The target is a DUF465 domain-containing protein from Alphaproteobacteria, and the stretch we worked with may be only one domain of it: MAAPHAIHEEFPEDGTLIHRLKVSDSRFARLLEDYDAVNDEVAGAESRQTPMSEEAEAELRRKRTALKDEIARMLATARG

The binder is a nanobody, a single antibody domain that reaches its target mostly through three loops, CDR1, CDR2 and CDR3. This was the starting design: DVQLVESGGGLVQAGGSLRLSCAASGFLFLVHTMYWGRQAPGKGREWVSGISAGGGSTAYASSVKGRFTISRDNAKNTLYLQMNNLKPEDTALYYCVKATLFASPDDPNGINSGYWGQGTQVTVSS

Folding the sequences together gives this model.
Amino acid sequence: MAAPHAIHEEFPEDGTLIHRLKVSDSRFARLLEDYDAVNDEVAGAESRQTPMSEEAEAELRRKRTALKDEIARMLATARG
Amino acid sequence: DVQLVESGGGLVQAGGSLRLSCAASGFLFLVHTMYWGRQAPGKGREWVSGISAGGGSTAYASSVKGRFTISRDNAKNTLYLQMNNLKPEDTALYYCVKATLFASPDDPNGINSGYWGQGTQVTVSS
Repeated sequence: MAAPHAIHEEFPEDGTLIHRLKVSDSRFARLLEDYDAVNDEVAGAESRQTPMSEEAEAELRRKRTALKDEIARMLATARG
Repeated sequence: DVQLVESGGGLVQAGGSLRLSCAASGFLFLVHTMYWGRQAPGKGREWVSGISAGGGSTAYASSVKGRFTISRDNAKNTLYLQMNNLKPEDTALYYCVKATLFASPDDPNGINSGYWGQGTQVTVSS
């Protein structure tokens, strides 16, 4: 099962382009890895008795948003 | 590739000031905690200061607190260290350190798993 906010849920129409960029652009591949790691941490904090503070959780959510925005910018550039 | 390029070091008299800069590229700077570390001759690597991704949290080693100020400009992908009232014991090679994605700015051990730049020499004469 995909986690909430998985890459394919956030960019449902870009699967082919995401695959192409992932294999051809190591910076893009790293962004996807970082996004998945942060998203897993957010999901873990939301779902169970995690010792994470509210401030730390808010920082992770801001990181997820910043990573998503950069991925979106690279996808938009590649479409062009 | 990740690149961290430090600059601004030099020779300065005790009591003087220097401002170090670190130009970052090859990663999304704005999501990473950053540190300054240093290594004095014959000594191990020492955490000096840290700053959160957004810049809202900063931390300092006790030996530099009140004298050094860490800051960042996320629009320019640049990390700074303002060093005032410099002392001979501040003599070291100073490094910009990219922390892991989850590192806290106030964890001195975070430098151990970070990516280190090439360093810029600071020499403080008495």

Every structure and every outcome in this talk was computed; when I say binding changed, I mean it was predicted to change, and nobody has measured it. Residues are numbered sequentially along each chain, so the nanobody numbers do not follow a standard antibody scheme.

Now the site. The nanobody was modelled against a helical surface of the target that mixes greasy and charged side chains. In CDR1, the binder's Leu28 lay against the target's Leu31, Leu67 and Glu70. Its neighbor Val31 packed on Lys63 and Leu67, and its backbone made a hydrogen bond to Lys63. In CDR3, the binder's Leu101 sat on Asp34 and Val38, with a second backbone hydrogen bond to Lys63, while Phe102 filled a spot lined by Ala37, Val38, Glu41 and Leu60. That was our first baseline.

## Mutant 1: L28I

The first swap was in CDR1. Leu28 packed on the target's Leu31, Leu67 and Glu70, and isoleucine has the same number of atoms and is just as greasy. Would the shape matter?

This mutant was predicted to weaken binding by a large margin, so the baseline stayed put. The model no longer gave a placement we could trust, which leaves no new contacts to read. Isoleucine branches right beside the backbone and leucine one carbon further out, so shape is the likely reason.

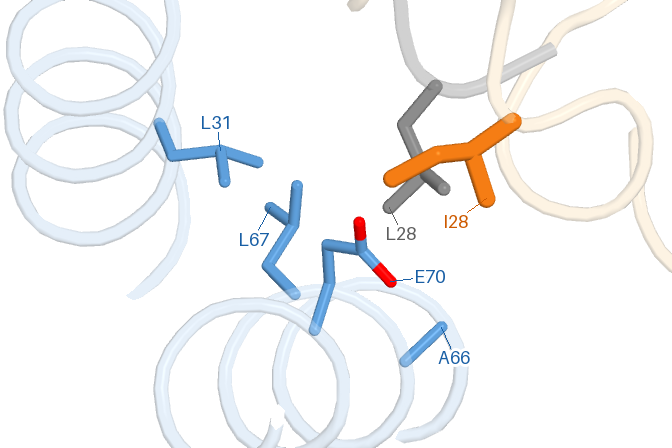
Close-up of L28I, with the old side chain in gray, the new one in orange and the target's Leu31, Ala66, Leu67 and Glu70 in blue. These views use one predicted model apiece and draw its polar contacts as dashes; the text counts only contacts that most of the models share.

## Mutant 2: A53H

Next came CDR2. Ala53 is a tiny side chain that only grazed the target's Glu59 and Lys63, and the swap put a histidine ring there.

The histidine version was expected to be a weaker binder, and the baseline was kept. Its predicted pose was too uncertain to interpret. Histidine is much bulkier than alanine, so crowding is a reasonable guess.

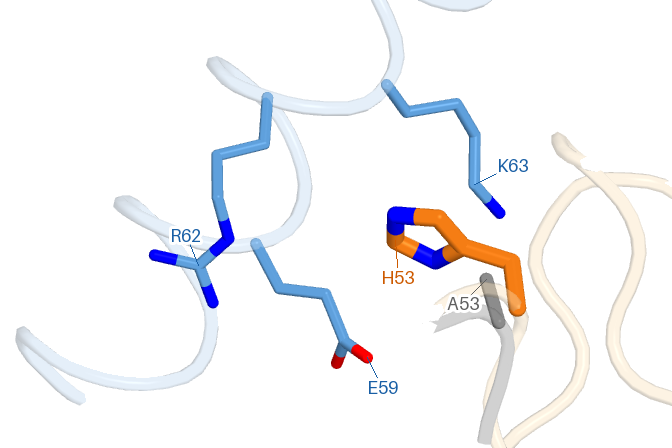
Close-up of A53H, with the target's Glu59, Arg62 and Lys63.

## Mutant 3: F102L

Over to CDR3, where Phe102 packed on the target's Ala37, Val38, Glu41 and Leu60. Leucine keeps the greasy character but loses the aromatic ring.

Binding was predicted to weaken greatly, and we went back to the baseline. Again the model did not commit to a pose. Leucine is smaller than phenylalanine, so it probably filled this spot less well.

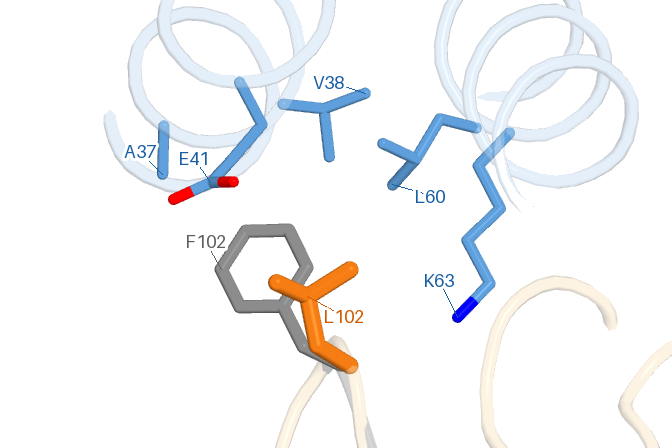
Close-up of F102L laid onto the earlier design's pose, with the target's Ala37, Val38, Glu41, Leu60 and Lys63.

## Mutant 4: L30S

Back in CDR1, Leu30 made only a light touch on the target's Ala66. The swap traded it for serine, which is small and polar.

The serine mutant was expected to be a weaker binder, so it was not carried forward. No dependable pose came with it. Giving up a greasy side chain beside an alanine may have cost something, though the original contact was slim.

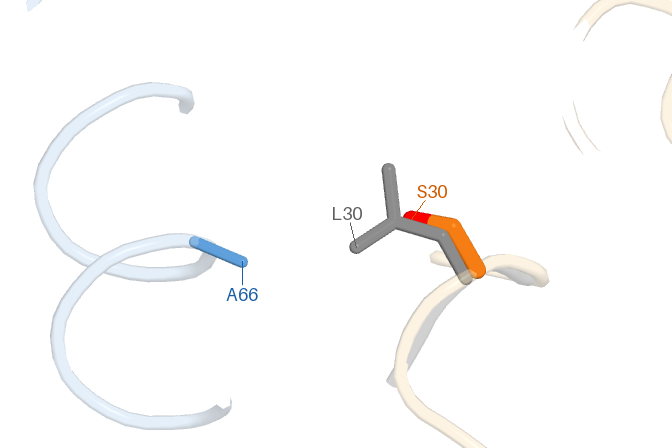
Close-up of L30S laid onto the earlier design's pose, with the target's Ala66.

## Mutant 5: G26Y

Gly26 sits at the start of CDR1 and had no lasting contact with the target. Tyrosine is about as large a change from glycine as one can make.

Predicted binding hardly moved, and the baseline was retained. The tyrosine found no steady partner on the target either, which fits a position that lies outside the interface.

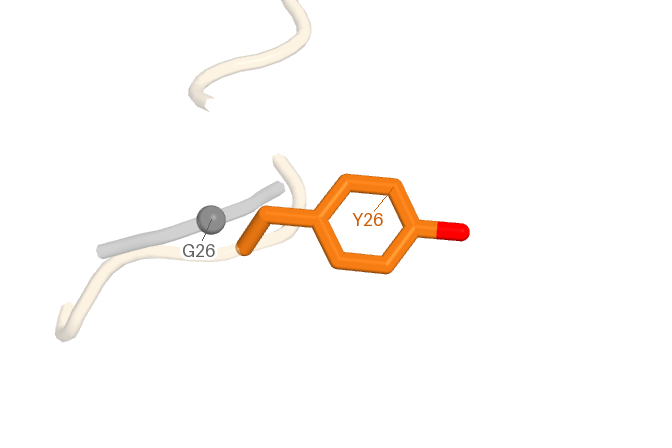
Close-up of G26Y, where no target residue is close enough to be drawn.

## Mutant 6: L28F

We returned to Leu28, still resting on the target's Leu31, Leu67 and Glu70. This time the swap brought in a larger, aromatic side chain.

The mutant was expected to bind about as well as the baseline, which therefore stayed. Phe28 kept all three contacts and added Ala66. Both side chains are greasy and this patch is largely greasy too, so either one seems to suit it.

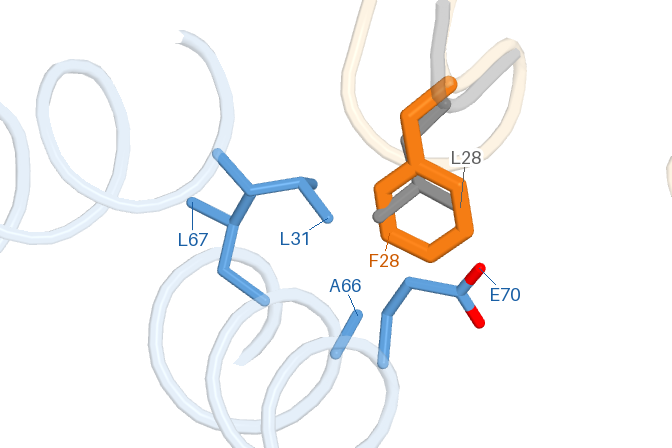
Close-up of L28F, with the target's Leu31, Ala66, Leu67 and Glu70.

## Mutant 7: A53K

Ala53 came up again, grazing the target's Glu59 and Lys63. Lysine is long and positively charged, so it could be drawn to the glutamate or pushed away by the lysine.

It was predicted to weaken binding severely, and the baseline held. The modelled complex lost its definition, so we cannot say where the new side chain went. Its bulk, and its charge so near the target's own Lys63, are the likely problems.

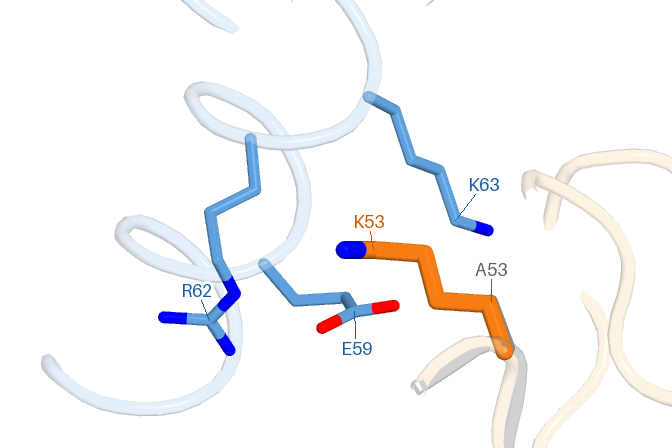
Close-up of A53K laid onto the earlier design's pose, with the target's Glu59, Arg62 and Lys63.

## Mutant 8: L101M

Leu101 in CDR3 packed on the target's Asp34 and Val38, and its backbone bonded to Lys63. Methionine is also greasy and of similar size, but more flexible.

This was expected to be a far weaker binder, and we kept the baseline. No firm pose emerged. For so mild a swap the size of the drop is surprising, and the contacts do not explain it.

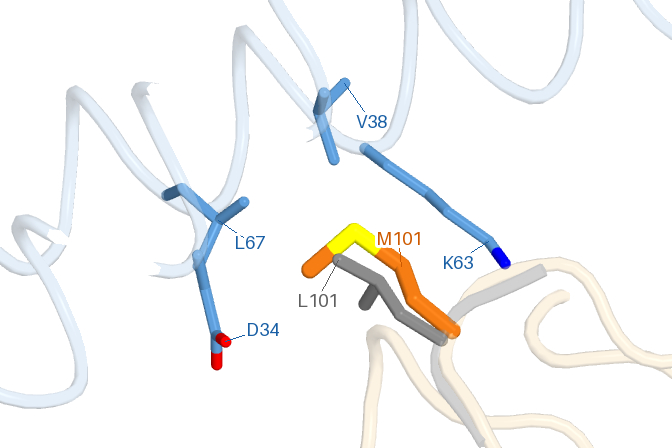
Close-up of L101M laid onto the earlier design's pose, with the target's Asp34, Val38, Lys63 and Leu67.

## Mutant 9: A53R

The same CDR2 alanine, with the same faint touches on the target's Glu59 and Lys63, was now swapped for arginine.

Predicted binding fell sharply, so the baseline did not change. The model could not place this mutant with confidence. As with lysine, the likely trouble is a long, positive side chain arriving next to Lys63.

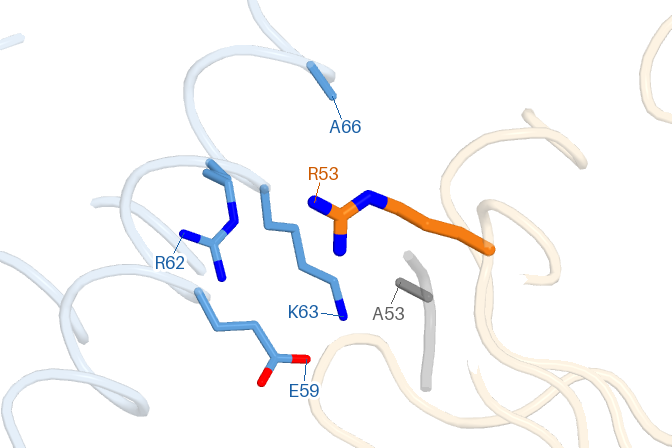
Close-up of A53R, with the target's Glu59, Arg62, Lys63 and Ala66.

## Mutant 10: H32F

His32, in CDR1, just reached the target's Asp34. Phenylalanine gives up the histidine's polar nitrogens for a plain greasy ring.

This mutant was predicted to strengthen binding, and it became the new baseline. Yet Phe32 touched Asp34 as lightly as His32 had. The direct contacts at this position don't account for the gain.

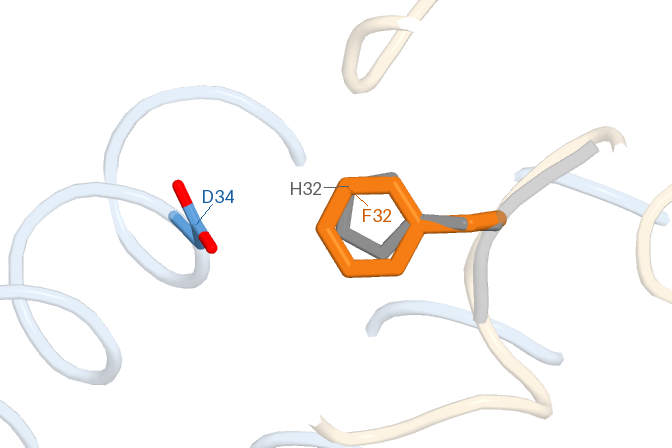
Close-up of H32F, with the target's Asp34.

## Mutant 11: L28F

With Phe32 in place, the phenylalanine swap at position 28 was tried again. In this baseline Leu28 already packed on the target's Ala66, as well as on Leu31, Leu67 and Glu70.

Once more, no real change in binding was predicted, and the baseline kept its leucine. Phe28 packed on the same four residues. The patch appears to accept either greasy side chain.

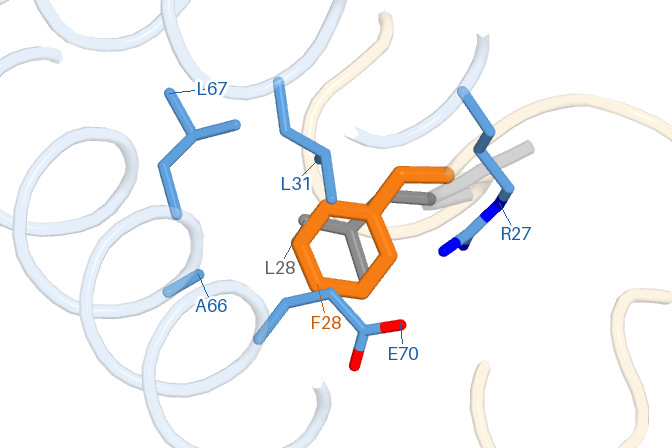
Close-up of L28F in the H32F background, with the target's Arg27, Leu31, Ala66, Leu67 and Glu70.

## Mutant 12: V31L

Val31 packed on the target's Lys63 and Leu67, and its backbone held a hydrogen bond to Lys63. Leucine adds just one carbon.

The longer side chain was expected to make a weaker binder, so valine stayed in the baseline. Leu31 of the nanobody still packed on Lys63 and Leu67, but the backbone hydrogen bond was gone, and neighboring Leu28 lost its packing on Leu67. The extra bulk may have nudged the loop.

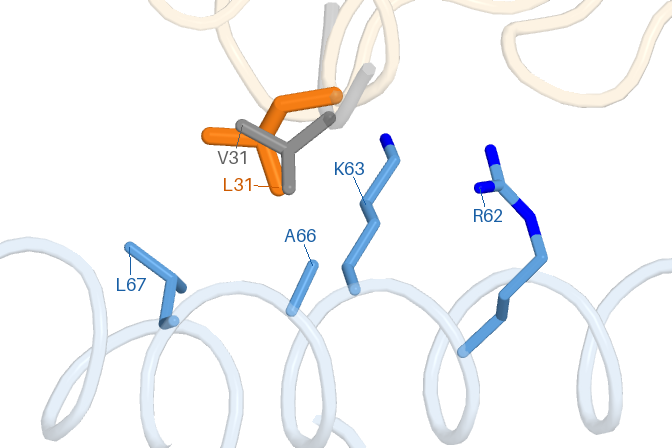
Close-up of V31L, with the target's Arg62, Lys63, Ala66 and Leu67.

## Mutant 13: L30S

Here was another repeat, on changed ground. Leu30 now packed properly on the target's Ala66, where in the starting design it had only brushed it. The swap was serine again.

This time it was predicted to strengthen binding, and the serine went into the baseline. Ser30 made only a light touch on Ala66, so the contacts do not explain the gain. What differed from the first attempt was Phe32, which suggests that the effect of serine depends on its surroundings.

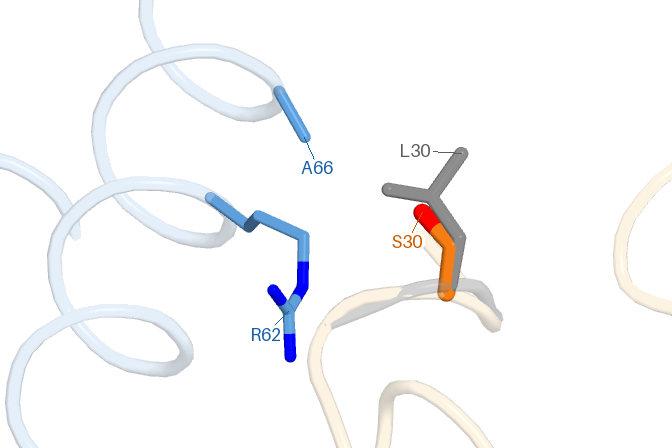
Close-up of L30S in the H32F background, with the target's Arg62 and Ala66.

## Mutant 14: L28N

Position 28 again, where leucine packed on the target's Leu31, Ala66, Leu67 and Glu70. Asparagine is close to leucine in size, but polar.

Binding was predicted to weaken drastically, and the baseline was left alone. The pose became unreliable. A polar side chain facing two leucines and an alanine is a poor match, and that is the probable cause.

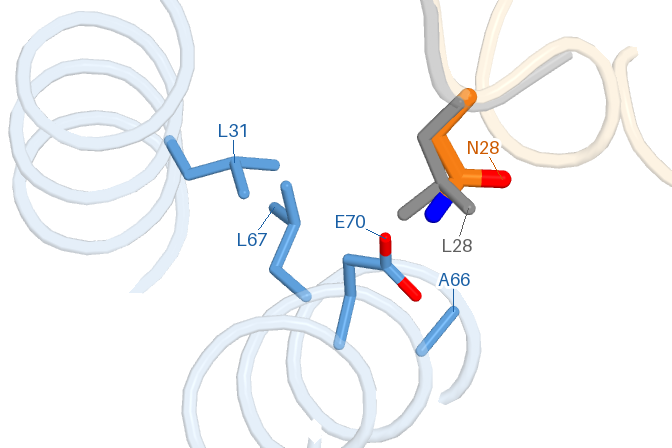
Close-up of L28N laid onto the earlier design's pose, with the target's Leu31, Ala66, Leu67 and Glu70.

## Mutant 15: S52L

In CDR2, Ser52 had no steady contact with the target. Leucine is larger and greasy.

The swap was expected to give a stronger binder, and it was carried forward as the new baseline. Leu52 now packed on the target's Glu59. Its added size probably let it reach the carbon part of that glutamate's side chain.

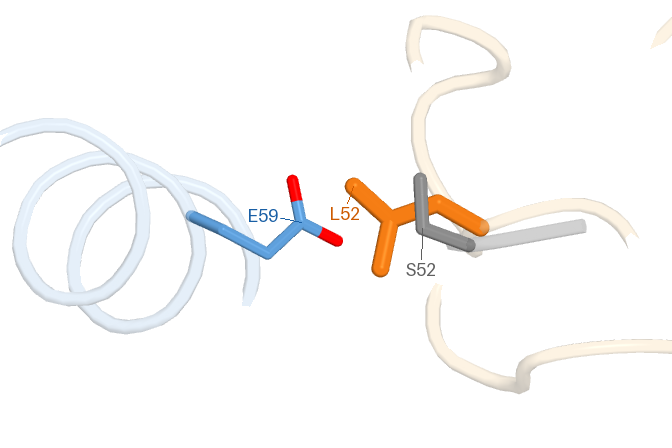
Close-up of S52L, with the target's Glu59.

## Mutant 16: F27K

Phe27, near the start of CDR1, only skimmed the target's Arg27. The swap replaced its aromatic ring with a positively charged lysine.

This was predicted to be a much weaker binder, and the baseline kept its phenylalanine. The model offered no trustworthy pose. Two positive charges close together would repel each other, which may be part of the reason.

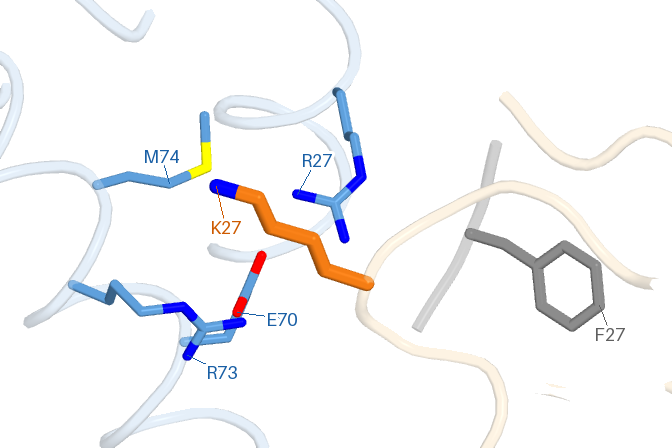
Close-up of F27K laid onto the earlier design's pose, with the target's Arg27, Glu70, Arg73 and Met74.

## Mutant 17: L101F

Leu101 still packed on the target's Asp34 and Val38, with its backbone bonded to Lys63. Phenylalanine offered more surface.

Despite that, binding was expected to weaken by a wide margin, and leucine remained. On paper the contacts had grown: Phe101 also packed on Lys63 and Leu67, and Val31 of the nanobody made a backbone hydrogen bond to Lys63. But Phe102 lost its packing on Val38. The larger ring may have displaced its neighbor, though that seems a small loss for so large a drop.

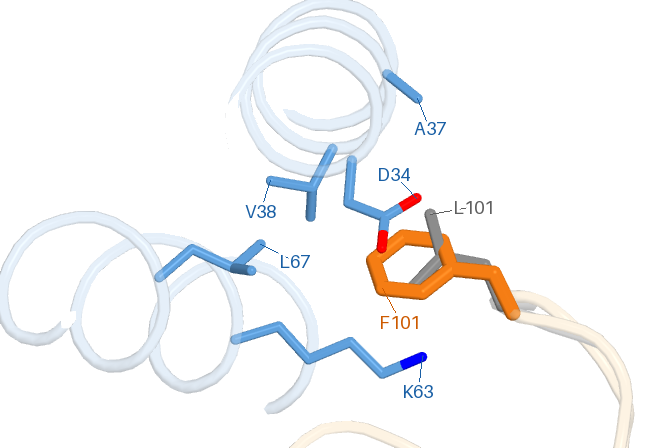
Close-up of L101F, with the target's Asp34, Ala37, Val38, Lys63 and Leu67.

## Mutant 18: A53N

Ala53 now lightly touched the target's Glu59, Arg62 and Lys63. Asparagine is polar, uncharged and only moderately larger.

It was predicted to weaken binding, and the alanine was kept. Asn53 still grazed Glu59 and Lys63 but no longer reached Arg62. That is a small difference, and the extra size is again the simplest guess.

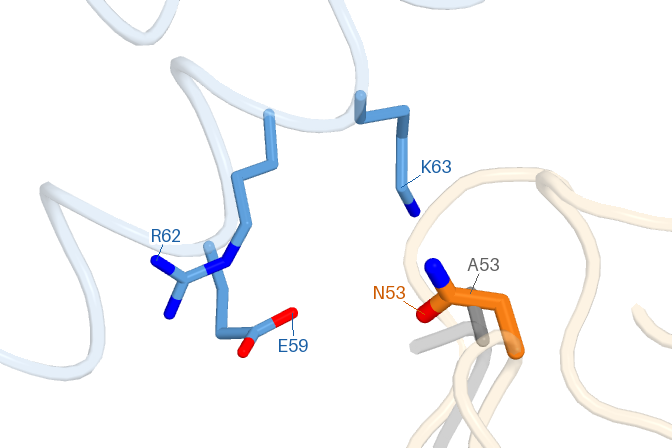
Close-up of A53N, with the target's Glu59, Arg62 and Lys63.

## The final design

The overall best was the baseline carrying three swaps, H32F, L30S and S52L: DVQLVESGGGLVQAGGSLRLSCAASGFLFSVFTMYWGRQAPGKGREWVSGILAGGGSTAYASSVKGRFTISRDNAKNTLYLQMNNLKPEDTALYYCVKATLFASPDDPNGINSGYWGQGTQVTVSS

It was predicted to bind far more strongly than the starting design, with a confidently modelled interface. The CDR1 and CDR3 packing was largely preserved, Leu52 covered Glu59, and the backbones of Ser30 and Gly54 made hydrogen bonds to the target's Arg62 and Glu59.

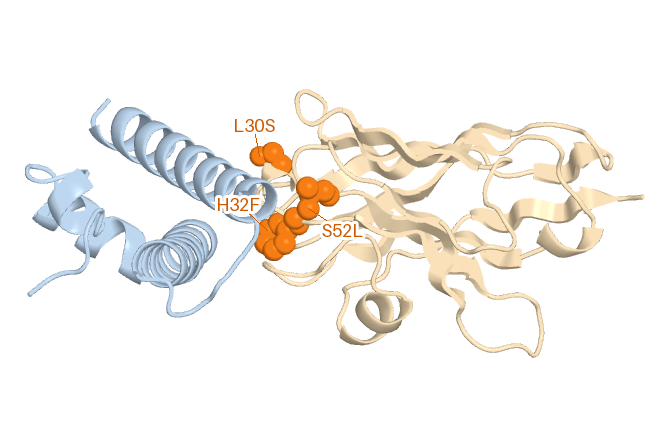
The whole final complex, with the target in pale blue, the binder in pale orange and the side chains that differ from the start shown as orange spheres.

## What this target wants from a binder

The predictions favor greasy side chains at the core of the interface. Position 28 faces Leu31, Ala66 and Leu67 and needs leucine or phenylalanine; isoleucine and asparagine both did much worse. Position 101 favors leucine, since methionine and phenylalanine each brought a large predicted loss. Position 102 favors phenylalanine over leucine, and position 31 valine over leucine.

At the edges, position 53 should stay small: histidine, asparagine, lysine and arginine were all predicted to weaken binding, the two long positive ones most. Keep positive charge away from position 27 too, near the target's Arg27. A leucine at position 52 looks useful against Glu59.

Two lessons carry more doubt. Phenylalanine at position 32 was favored without any visible new contact. Serine at position 30 was favored only once that phenylalanine was there, so it is best treated as part of a pair. And as mutant 17 showed, a longer list of contacts does not guarantee a stronger predicted binder.